Mutating a minibinder against a thioredoxin domain-containing protein

The most distinctive residue of this site is a tryptophan lying between the two cysteines of the target's thioredoxin-like motif. The target is a thioredoxin domain-containing protein, possibly just one domain of it, and the binder is a helical miniprotein of 70 residues. Every structure and binding outcome here is computed, and nothing has been measured.

Target sequence: MKKIYLIAVFCLAMVSAQAQELKWHNDVKEAIAIGTKENKPLLLFFTGSDWCGWCIRLQKEVLKTPEFTKWAKDNVILVELDYPRSVPQTPEIKQQNYEIQNVLGVQGYPTVYFVKGEKKDEKFNLQALGKTGYVPGGPVAWLEVANGILSQK

Starting binder sequence: DDDALGRRLVDAFVAFFRRNPAAYRAYARNAAEYDGLVQREADRLPPEQRERLVAFWDRFNSELIDRMDQ

Here is the predicted structure of the unmutated complex.
């Protein structure tokens, strides 16, 4: 009986470790607060989850890989800005995503912006560090571009 | 019709990009810019035509990606 409980606890710990997934935020103010606390920039992923073939390709090839997961935990706070065509969104998220897209000048998808966020007075500000999109060559190639953006002063 | 035209275009681009892998990588690298251009042009159309163009473009890219991954 004790050995069975020990095996079960060990298996649950292993499942929990393997089930560890990245947190993709939808609320930018929340993400800014976390990024400030952790001293990390935000990765803003501008996507069309139900229509954008190249966005889905980027997710499958890069953003959902173990290599990206390991890198992202140490380097960024992840934010998804989705622009679906067939799935409803709350008015608050729709307005947020529209406003941020306009401020950063995003015109096509996929776009990945790296920003530093700060809270000023009773609003927030986004300092653009750089952007990228789909990059052929899997997570290694994509992360080389991302790290190039983040290493610039 | 749109379906028959779409299949012919996908076939032609798959054949071209298989002969020219660097061109496919360049197309992929600029995918967001091409998407932005198509969306801006679609916004200038009446609603029915806009929906047809957007659906055509989305399907073209999804099918191209699937075919090139084969």
């Amino acid at each position: 009986m004790k050995k069975i409980y020990l095996i079960a606890v060990f298996c649950l710990a292993m499942v929990s470790a393997q089930a560890q997934e990245l947190k993709w935020h939808n609320d930018v103010k929340e993400a800014i607060a976390i990024g400030t606390k952790e001293n990390k920039p935000l990765l803003l992923f501008f996507t069309g989850s139900d229509w954008c073939g190249w966005c889905i390709r980027l997710q499958k090839e890069v953003l959902k890989t173990p290599e990206f997961t390991k890198w992202a935990k140490d380097n960024v706070i992840l934010v998804e800005l989705d622009y679906p065509r067939s799935v409803p969104q709350t008015p608050e998220i729709k307005q947020q995503n529209y406003e941020i897209q306009n401020v950063l000048g995003v015109q096509g998808y996929p776009t990945v912006y790296f920003v530093k966020g700060e809270k000023k007075d009773e609003k927030f500000n986004l300092q653009a560090l750089g952007k990228t999109g789909y990059v052929p060559g899997g997570p290694v190639a994509w992360l080389e571009v991302a790290n190039g953006i983040l290493s610039q002063k | 019709d749109d379906d028959a035209l779409g299949r012919r275009l996908v076939d032609a681009f798959v054949a071209f990009f298989r002969r020219n892998p660097a061109a496919y990588r360049a197309y992929a690298r600029n995918a967001a810019e091409y998407d932005g251009l198509v969306q801006r042009e679609a916004d200038r159309l009446p609603p029915e035509q806009r929906e047809r163009l957007v659906a055509f473009w989305d399907r073209f890219n999804s099918e191209l990606i699937d075919r090139m991954d084969q």

That tryptophan, the target's W54, sits in a helix with G53 and R57. Loops supply the rest of the site: W51, R85, the stretch from Q107 to P110, Y134 and P136. The binder meets this surface with its second and third helices, surrounding the W54 ring with Y24, Y27, A28, A31, N61 and I65. Each mutant is made from, and compared with, the best design so far, which I call the parent. Mutations always refer to the binder.

1. Following Y27K/D69Y, the target is predicted to be bound far worse than by the parent. In the parent, Y27 on helix 2 lies against the target's W54, and D69 at the end of helix 3 forms a salt bridge with the target's R57. The mutant gives up both the aromatic ring and the negative charge, and it finds no reliable binding position. Either loss could be responsible, and the starting design remains the parent.

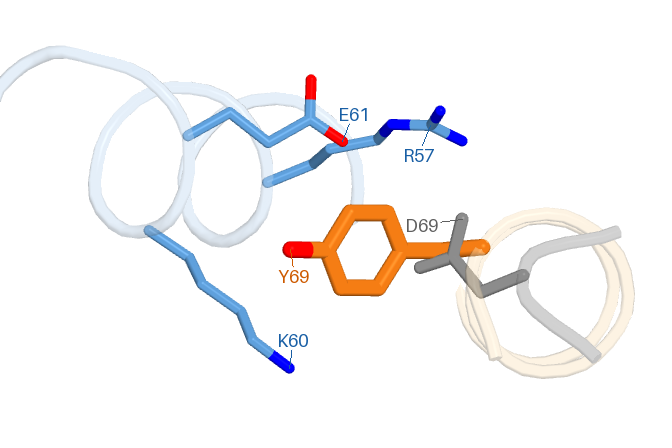
D69Y near the target's R57, K60 and E61, with the old side chain gray, the new one orange and target residues blue. Throughout, dashed lines are the polar contacts of just the one model drawn; the discussion ignores those that don't recur across predictions.

2. With D35L/Q39V, the binder appears to bind much less tightly in the model. D35, on helix 2, rests on the target's W51 and hydrogen bonds to the backbone of Y109, while Q39, a turn along, lies against Y109. Leucine cannot make that side-chain hydrogen bond, and valine has less reach than glutamine. This may be why no convincing complex forms.

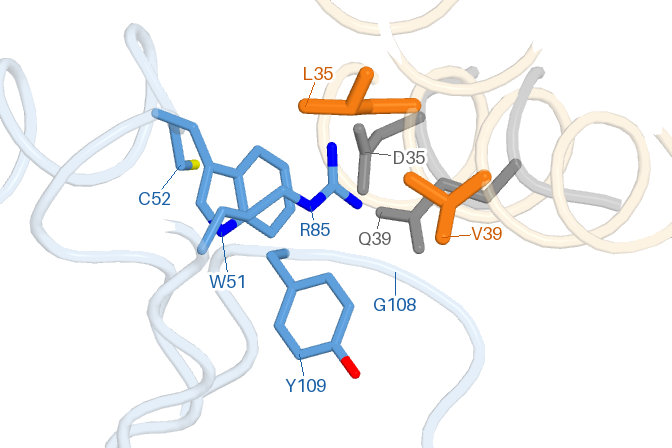
D35L and Q39V with the target's W51, R85, G108 and Y109.

3. A28V/D69Q yields a binder expected to grip the target far less firmly than the parent does. A28 on helix 2 fits against the target's W54 and Y134, where a branched valine may be too bulky. Glutamine at 69 stays polar but has no charge to pair with the target's R57. The placement of the binder becomes uncertain, so both explanations are inferences from the parent.

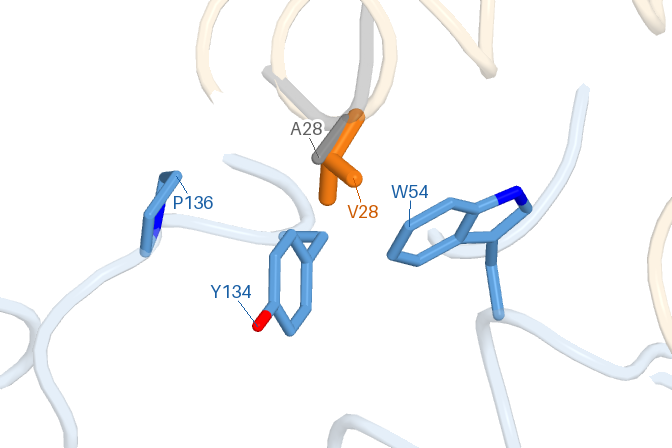
A28V laid onto the parent's pose, beside the target's W54, Y134 and P136.

4. The modelled complex bearing Y24E/D35E is likely much looser than the parent's. Y24E replaces a helix 2 ring that covers the target's W54 with a carboxylate, a poor partner for an indole face. D35E keeps the charge but adds a methylene, which could spoil the hydrogen bond to the target's Y109 backbone. There is no trustworthy pose in which to check either idea.

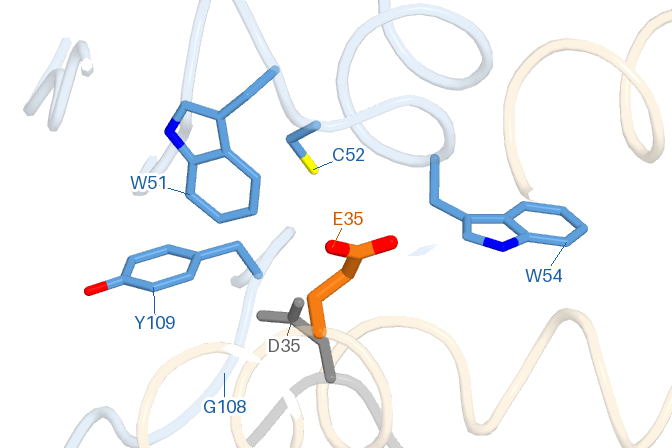
D35E among the target's W51, W54, G108 and Y109.

5. After R25I/D69N, predicted binding is far worse than the parent's, and the binder has no settled position. R25 on helix 2 lies along the target's P136, a contact that a short, branched isoleucine may not reproduce. Asparagine is nearly the shape of aspartate but cannot form the salt bridge with the target's R57. The charge at 69 may matter, though it has never been removed alone.

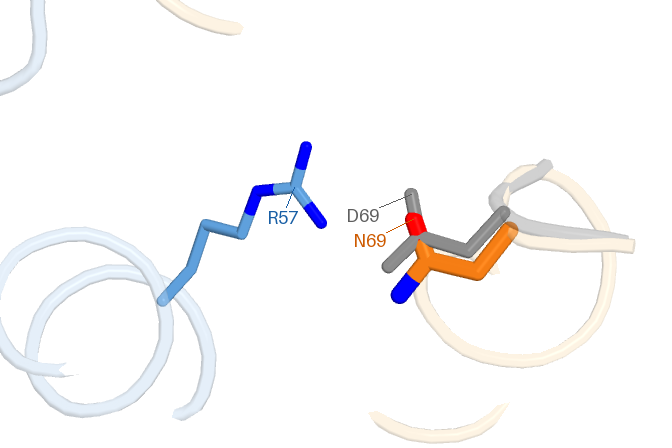
D69N laid onto the parent's pose, facing the target's R57.

6. With R25I/A32Y, the computed binding appears much weaker. The binder's D69 is intact this time, but the arginine on the target's P136 is again replaced. A32, in helix 2, sits directly against the target's Y109, and a tyrosine there plausibly holds the helix away from the loop. The model cannot place this mutant with confidence.

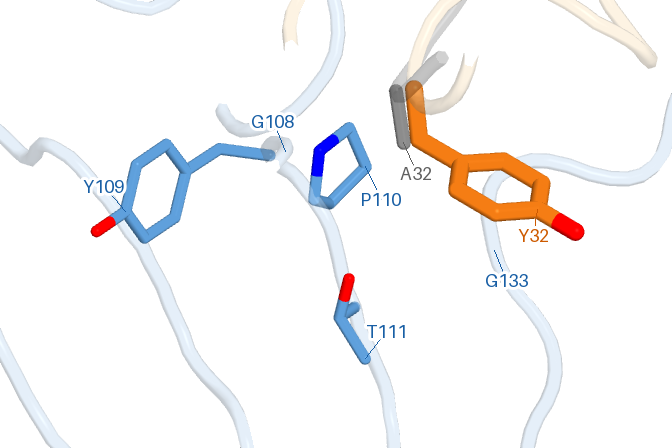
A32Y beside the target's G108, Y109, P110 and T111.

7. R25V/A32Y/I65F gives a binder predicted to hold the target far less firmly, with no dependable pose. It repeats the tyrosine at 32 and puts a still shorter branched residue opposite the target's P136. I65, on helix 3, fits against the target's G53, W54 and R57, where a rigid phenyl ring may sit badly. Since the similar previous mutant does poorly without I65F, we learn little about position 65.

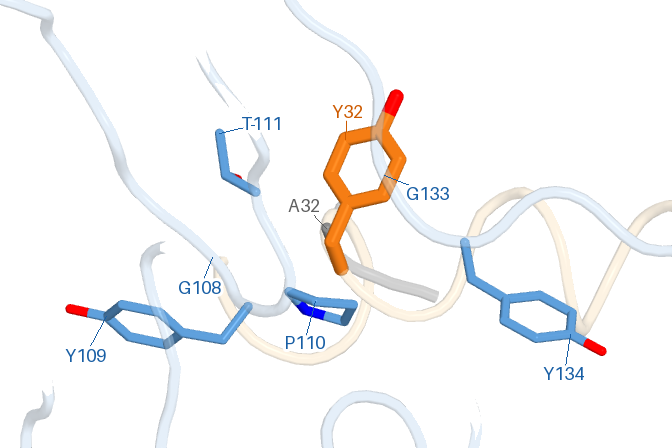
A32Y laid onto the parent's pose, with the target's Y109, P110, G133 and Y134.

8. The complex with A31R/D69Q is likely far looser than the parent's, according to the prediction. A31 on helix 2 touches the target's W54 with just a methyl group, so arginine brings bulk and charge to a close contact. D69Q again removes the partner of the target's R57. No credible complex emerges to tell these effects apart.

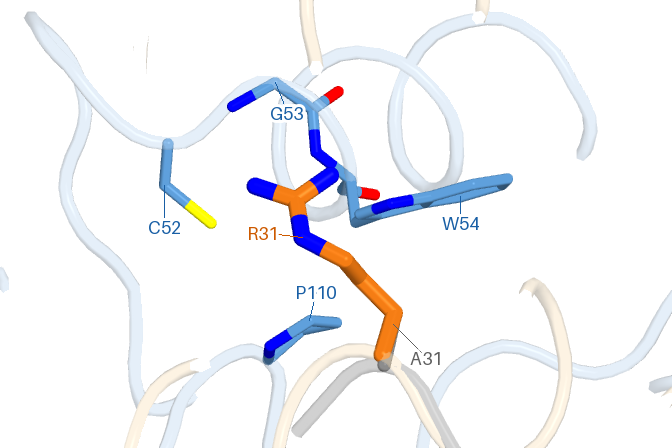
A31R laid onto the parent's pose, near the target's C52, G53, W54 and P110.

9. Following A31F/D35Y, the target is expected to be bound much more weakly. Aromatic rings might seem natural partners for the target's W54 and W51, which these positions touch in the parent. But they replace small residues on successive turns of helix 2, and tyrosine is unlikely to preserve the hydrogen bond to the target's Y109 backbone. Crowding is a reasonable guess for why the binding position is lost.

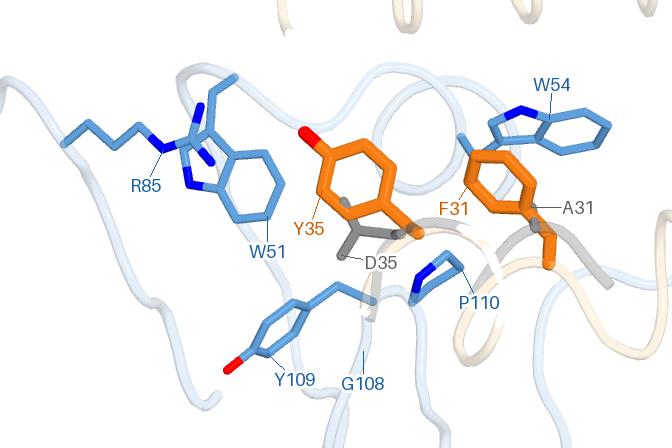
D35Y and A31F with the target's W51, W54, Y109 and P110.

10. With Q39I/D58V, the binder appears far weaker in the prediction, although here there is a pose to inspect. D58 on helix 3 touches the target's W51 and forms a salt bridge with R85. Valine keeps the W51 contact but loses the bridge. Isoleucine at 39 leaves the target's Y109 and only grazes R85. I infer that hydrophobic contact is a poor substitute for polar partners around this arginine.

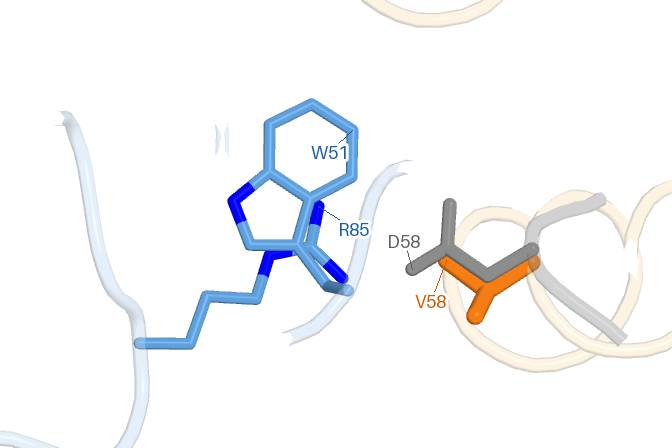
D58V beside the target's W51 and R85.

11. Y27H/G36D/I65T produces a binder with a much poorer predicted grip and no well-defined position. Histidine and threonine are smaller and more polar than the residues they replace, so both probably cover the target's W54 less well. G36, on helix 2, only brushes the target's Q107 and G108, and aspartate adds a charged side chain beside that loop. Any of the three could contribute.

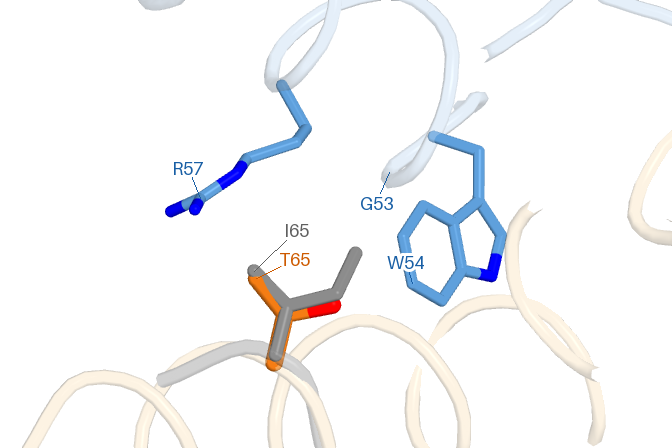
I65T laid onto the parent's pose, against the target's G53, W54 and R57.

12. The computed complex carrying R29S/A32L is likely much looser than the parent's, and its geometry is uncertain. R29 on helix 2 makes only glancing contact with the target's Y134 and P136, so serine has little to lose directly. I am more suspicious of leucine at 32, which, like tyrosine before it, adds bulk against the target's Y109. The starting design is still the parent.

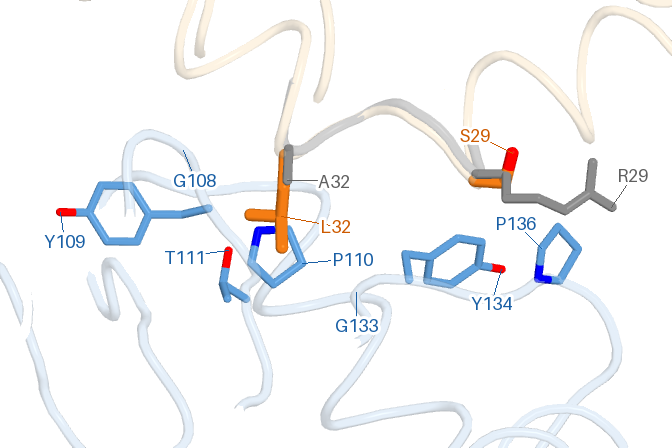
A32L and R29S laid onto the parent's pose, with the target's Y109, P110, Y134 and P136.

13. Following R25E/R29E/V54L, the target is predicted to be bound better than by the parent. Glutamate at 25 keeps the contact with the target's P136, and glutamate at 29 now rests properly on that proline too, presumably through its methylenes. On helix 3, the binder's L54 lies against the target's R85, as valine did. The fuller proline contact or the longer leucine could help, but neither is isolated. This mutant becomes the parent.

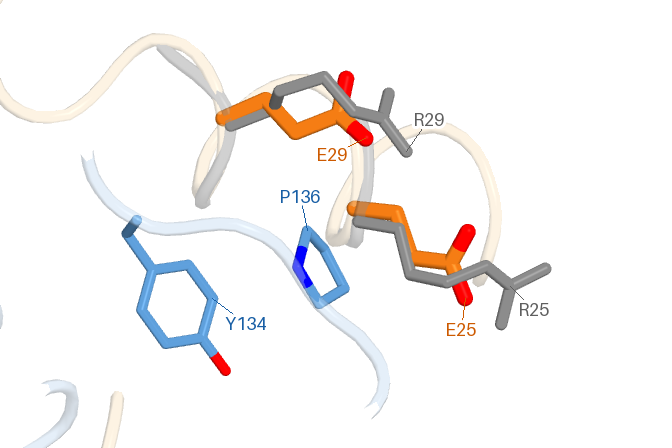
R29E and R25E beside the target's Y134 and P136.

14. With D35E/R40Y, the binder appears to bind far less tightly in the model. Glutamate at 35 stays on the target's W51 but trades the Y109 backbone hydrogen bond for a salt bridge with R85. Tyrosine at 40, on helix 2, makes no lasting contact, whereas arginine hydrogen bonded to the target's Q107. The binder's A32 picks up the target's G108. The new contacts seem not to repay the lost hydrogen bonds, and the parent stands.

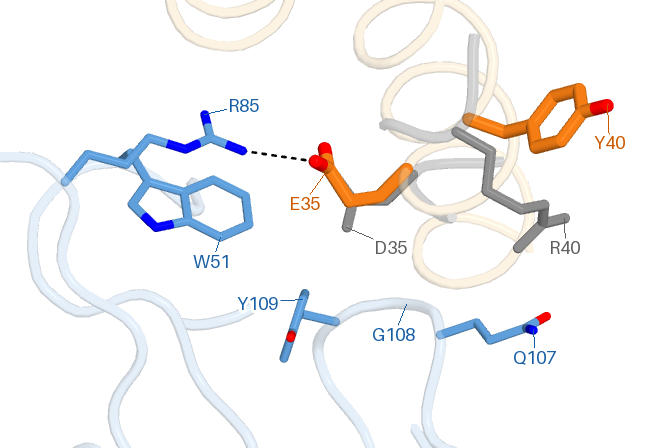
D35E and R40Y with the target's W51, R85, Q107 and Y109.

15. E25Q/L54F/N61H yields a binder expected to grip much less firmly, and it cannot be placed reliably. Glutamine should be able to lie on the target's P136 much as glutamate does, while phenylalanine puts a larger group against the target's R85. My main suspect is position 61 on helix 3, where asparagine both touches the target's W54 and hydrogen bonds to it. Histidine may not match that geometry.

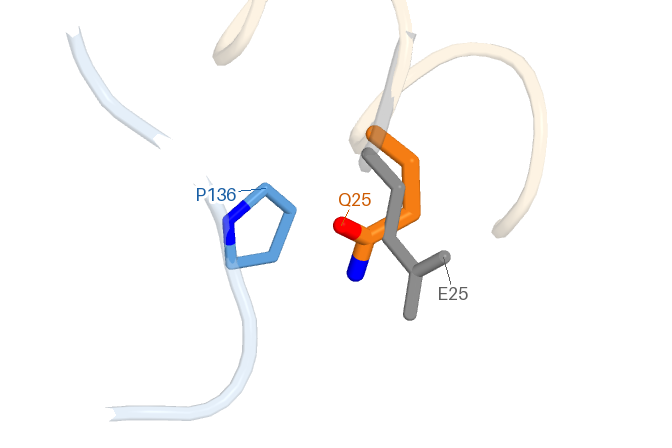
E25Q next to the target's P136.

16. The complex bearing E25K/E29A/D69K is predicted to be far looser than the parent's, with no clear binding mode. Lysine at 25 resembles the original arginine, but alanine at 29 probably falls short of the target's P136. Lysine at 69 turns the salt bridge with the target's R57 into a likely repulsion. Every mutant that loses D69 has fared badly, though always with other changes alongside.

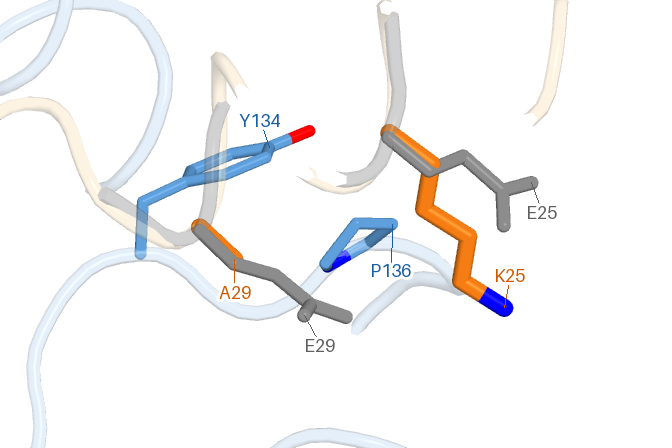
E29A and E25K laid onto the parent's pose, near the target's Y134 and P136.

17. Following E29R/S62R, the target is expected to be bound better than by the parent. The restored arginine at 29 stays on the target's P136, which suggests that this contact accepts a long side chain of either charge. On helix 3, S62 only skimmed the target's G53, whereas arginine lightly touches D50, W51, G53 and I56. Attraction to D50 is conceivable, but no salt bridge appears, and these faint contacts do not clearly explain the gain. Both mutations are carried forward.

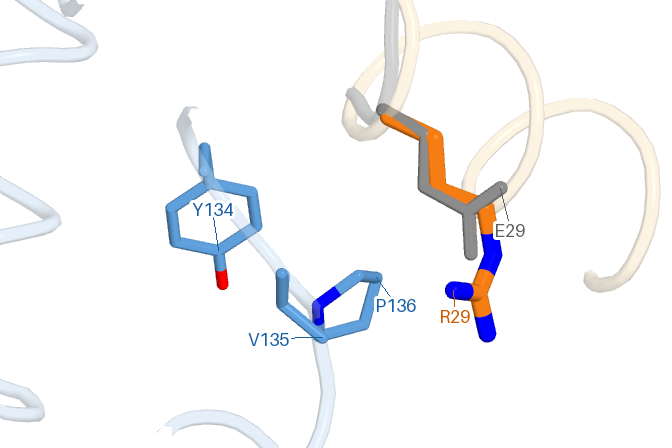
E29R with the target's Y134, V135 and P136.

18. With A28G/D35Q, the binder appears to bind more tightly in the prediction. Glycine at 28 gives up most of alanine's contact with the target's W54 and Y134. Glutamine at 35 keeps both the W51 contact and the hydrogen bond to the target's Y109 backbone, so the carboxylate is dispensable here. The binder's A32 now also meets the target's P110. Perhaps losing the methyl lets helix 2 settle closer, while a neutral amide is less drawn to the target's R85 than glutamate was. The two mutations are kept together, and neither can take the credit alone.

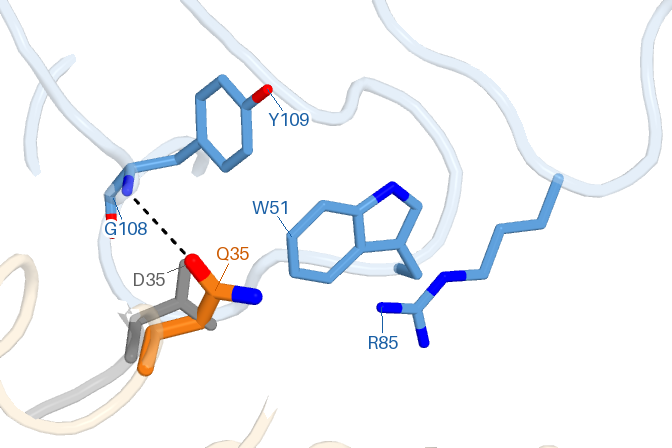
D35Q among the target's W51, R85, G108 and Y109.

This last mutant is the best design overall. It has a confidently modelled interface and is predicted to bind far better than the start, from which it differs by R25E/A28G/D35Q/V54L/S62R. In this complex the binder's Q39 hydrogen bonds to the target's R85, and its R40 is no longer among the main contacts.

Final binder sequence: DDDALGRRLVDAFVAFFRRNPAAYEAYGRNAAEYQGLVQREADRLPPEQRERLLAFWDRFNRELIDRMDQ

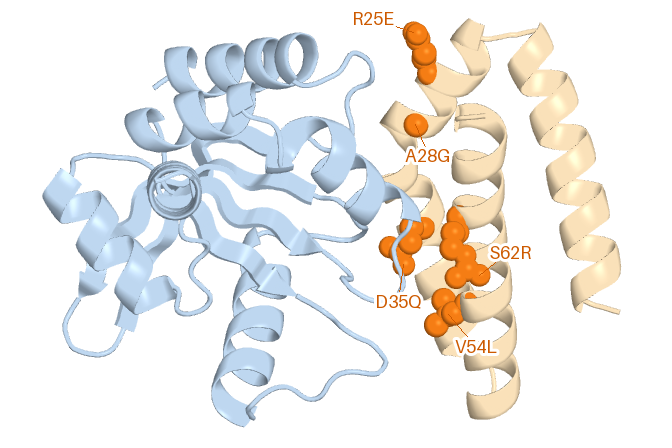
The whole final complex, with the target pale blue, the binder pale orange and the side chains that differ from the start as orange spheres.

What does this target want? No mutation was tested singly, so these are tendencies. The predictions favor enclosing the target's W54 with tyrosines at binder positions 24 and 27, isoleucine at 65 and a hydrogen-bonding asparagine at 61. They favor small residues where helix 2 comes close: glycine or alanine at 28, and alanine at 31 and 32. Position 35 does best as a glutamine or aspartate that lies on the target's W51 and hydrogen bonds to the Y109 backbone.

Around the edge, the predictions favor aspartates at 58 and 69 for the target's R85 and R57, with a polar glutamine at 39 and an aliphatic residue at binder position 54 also meeting R85. Long side chains such as glutamate or arginine at 25 and 29 suit the target's P136, and arginine is welcome at 62. The changes to avoid are added bulk at 28, 31 or 32, polar replacements for the hydrophobic residues around the target's W54, and loss of either salt bridge or of the backbone hydrogen bond.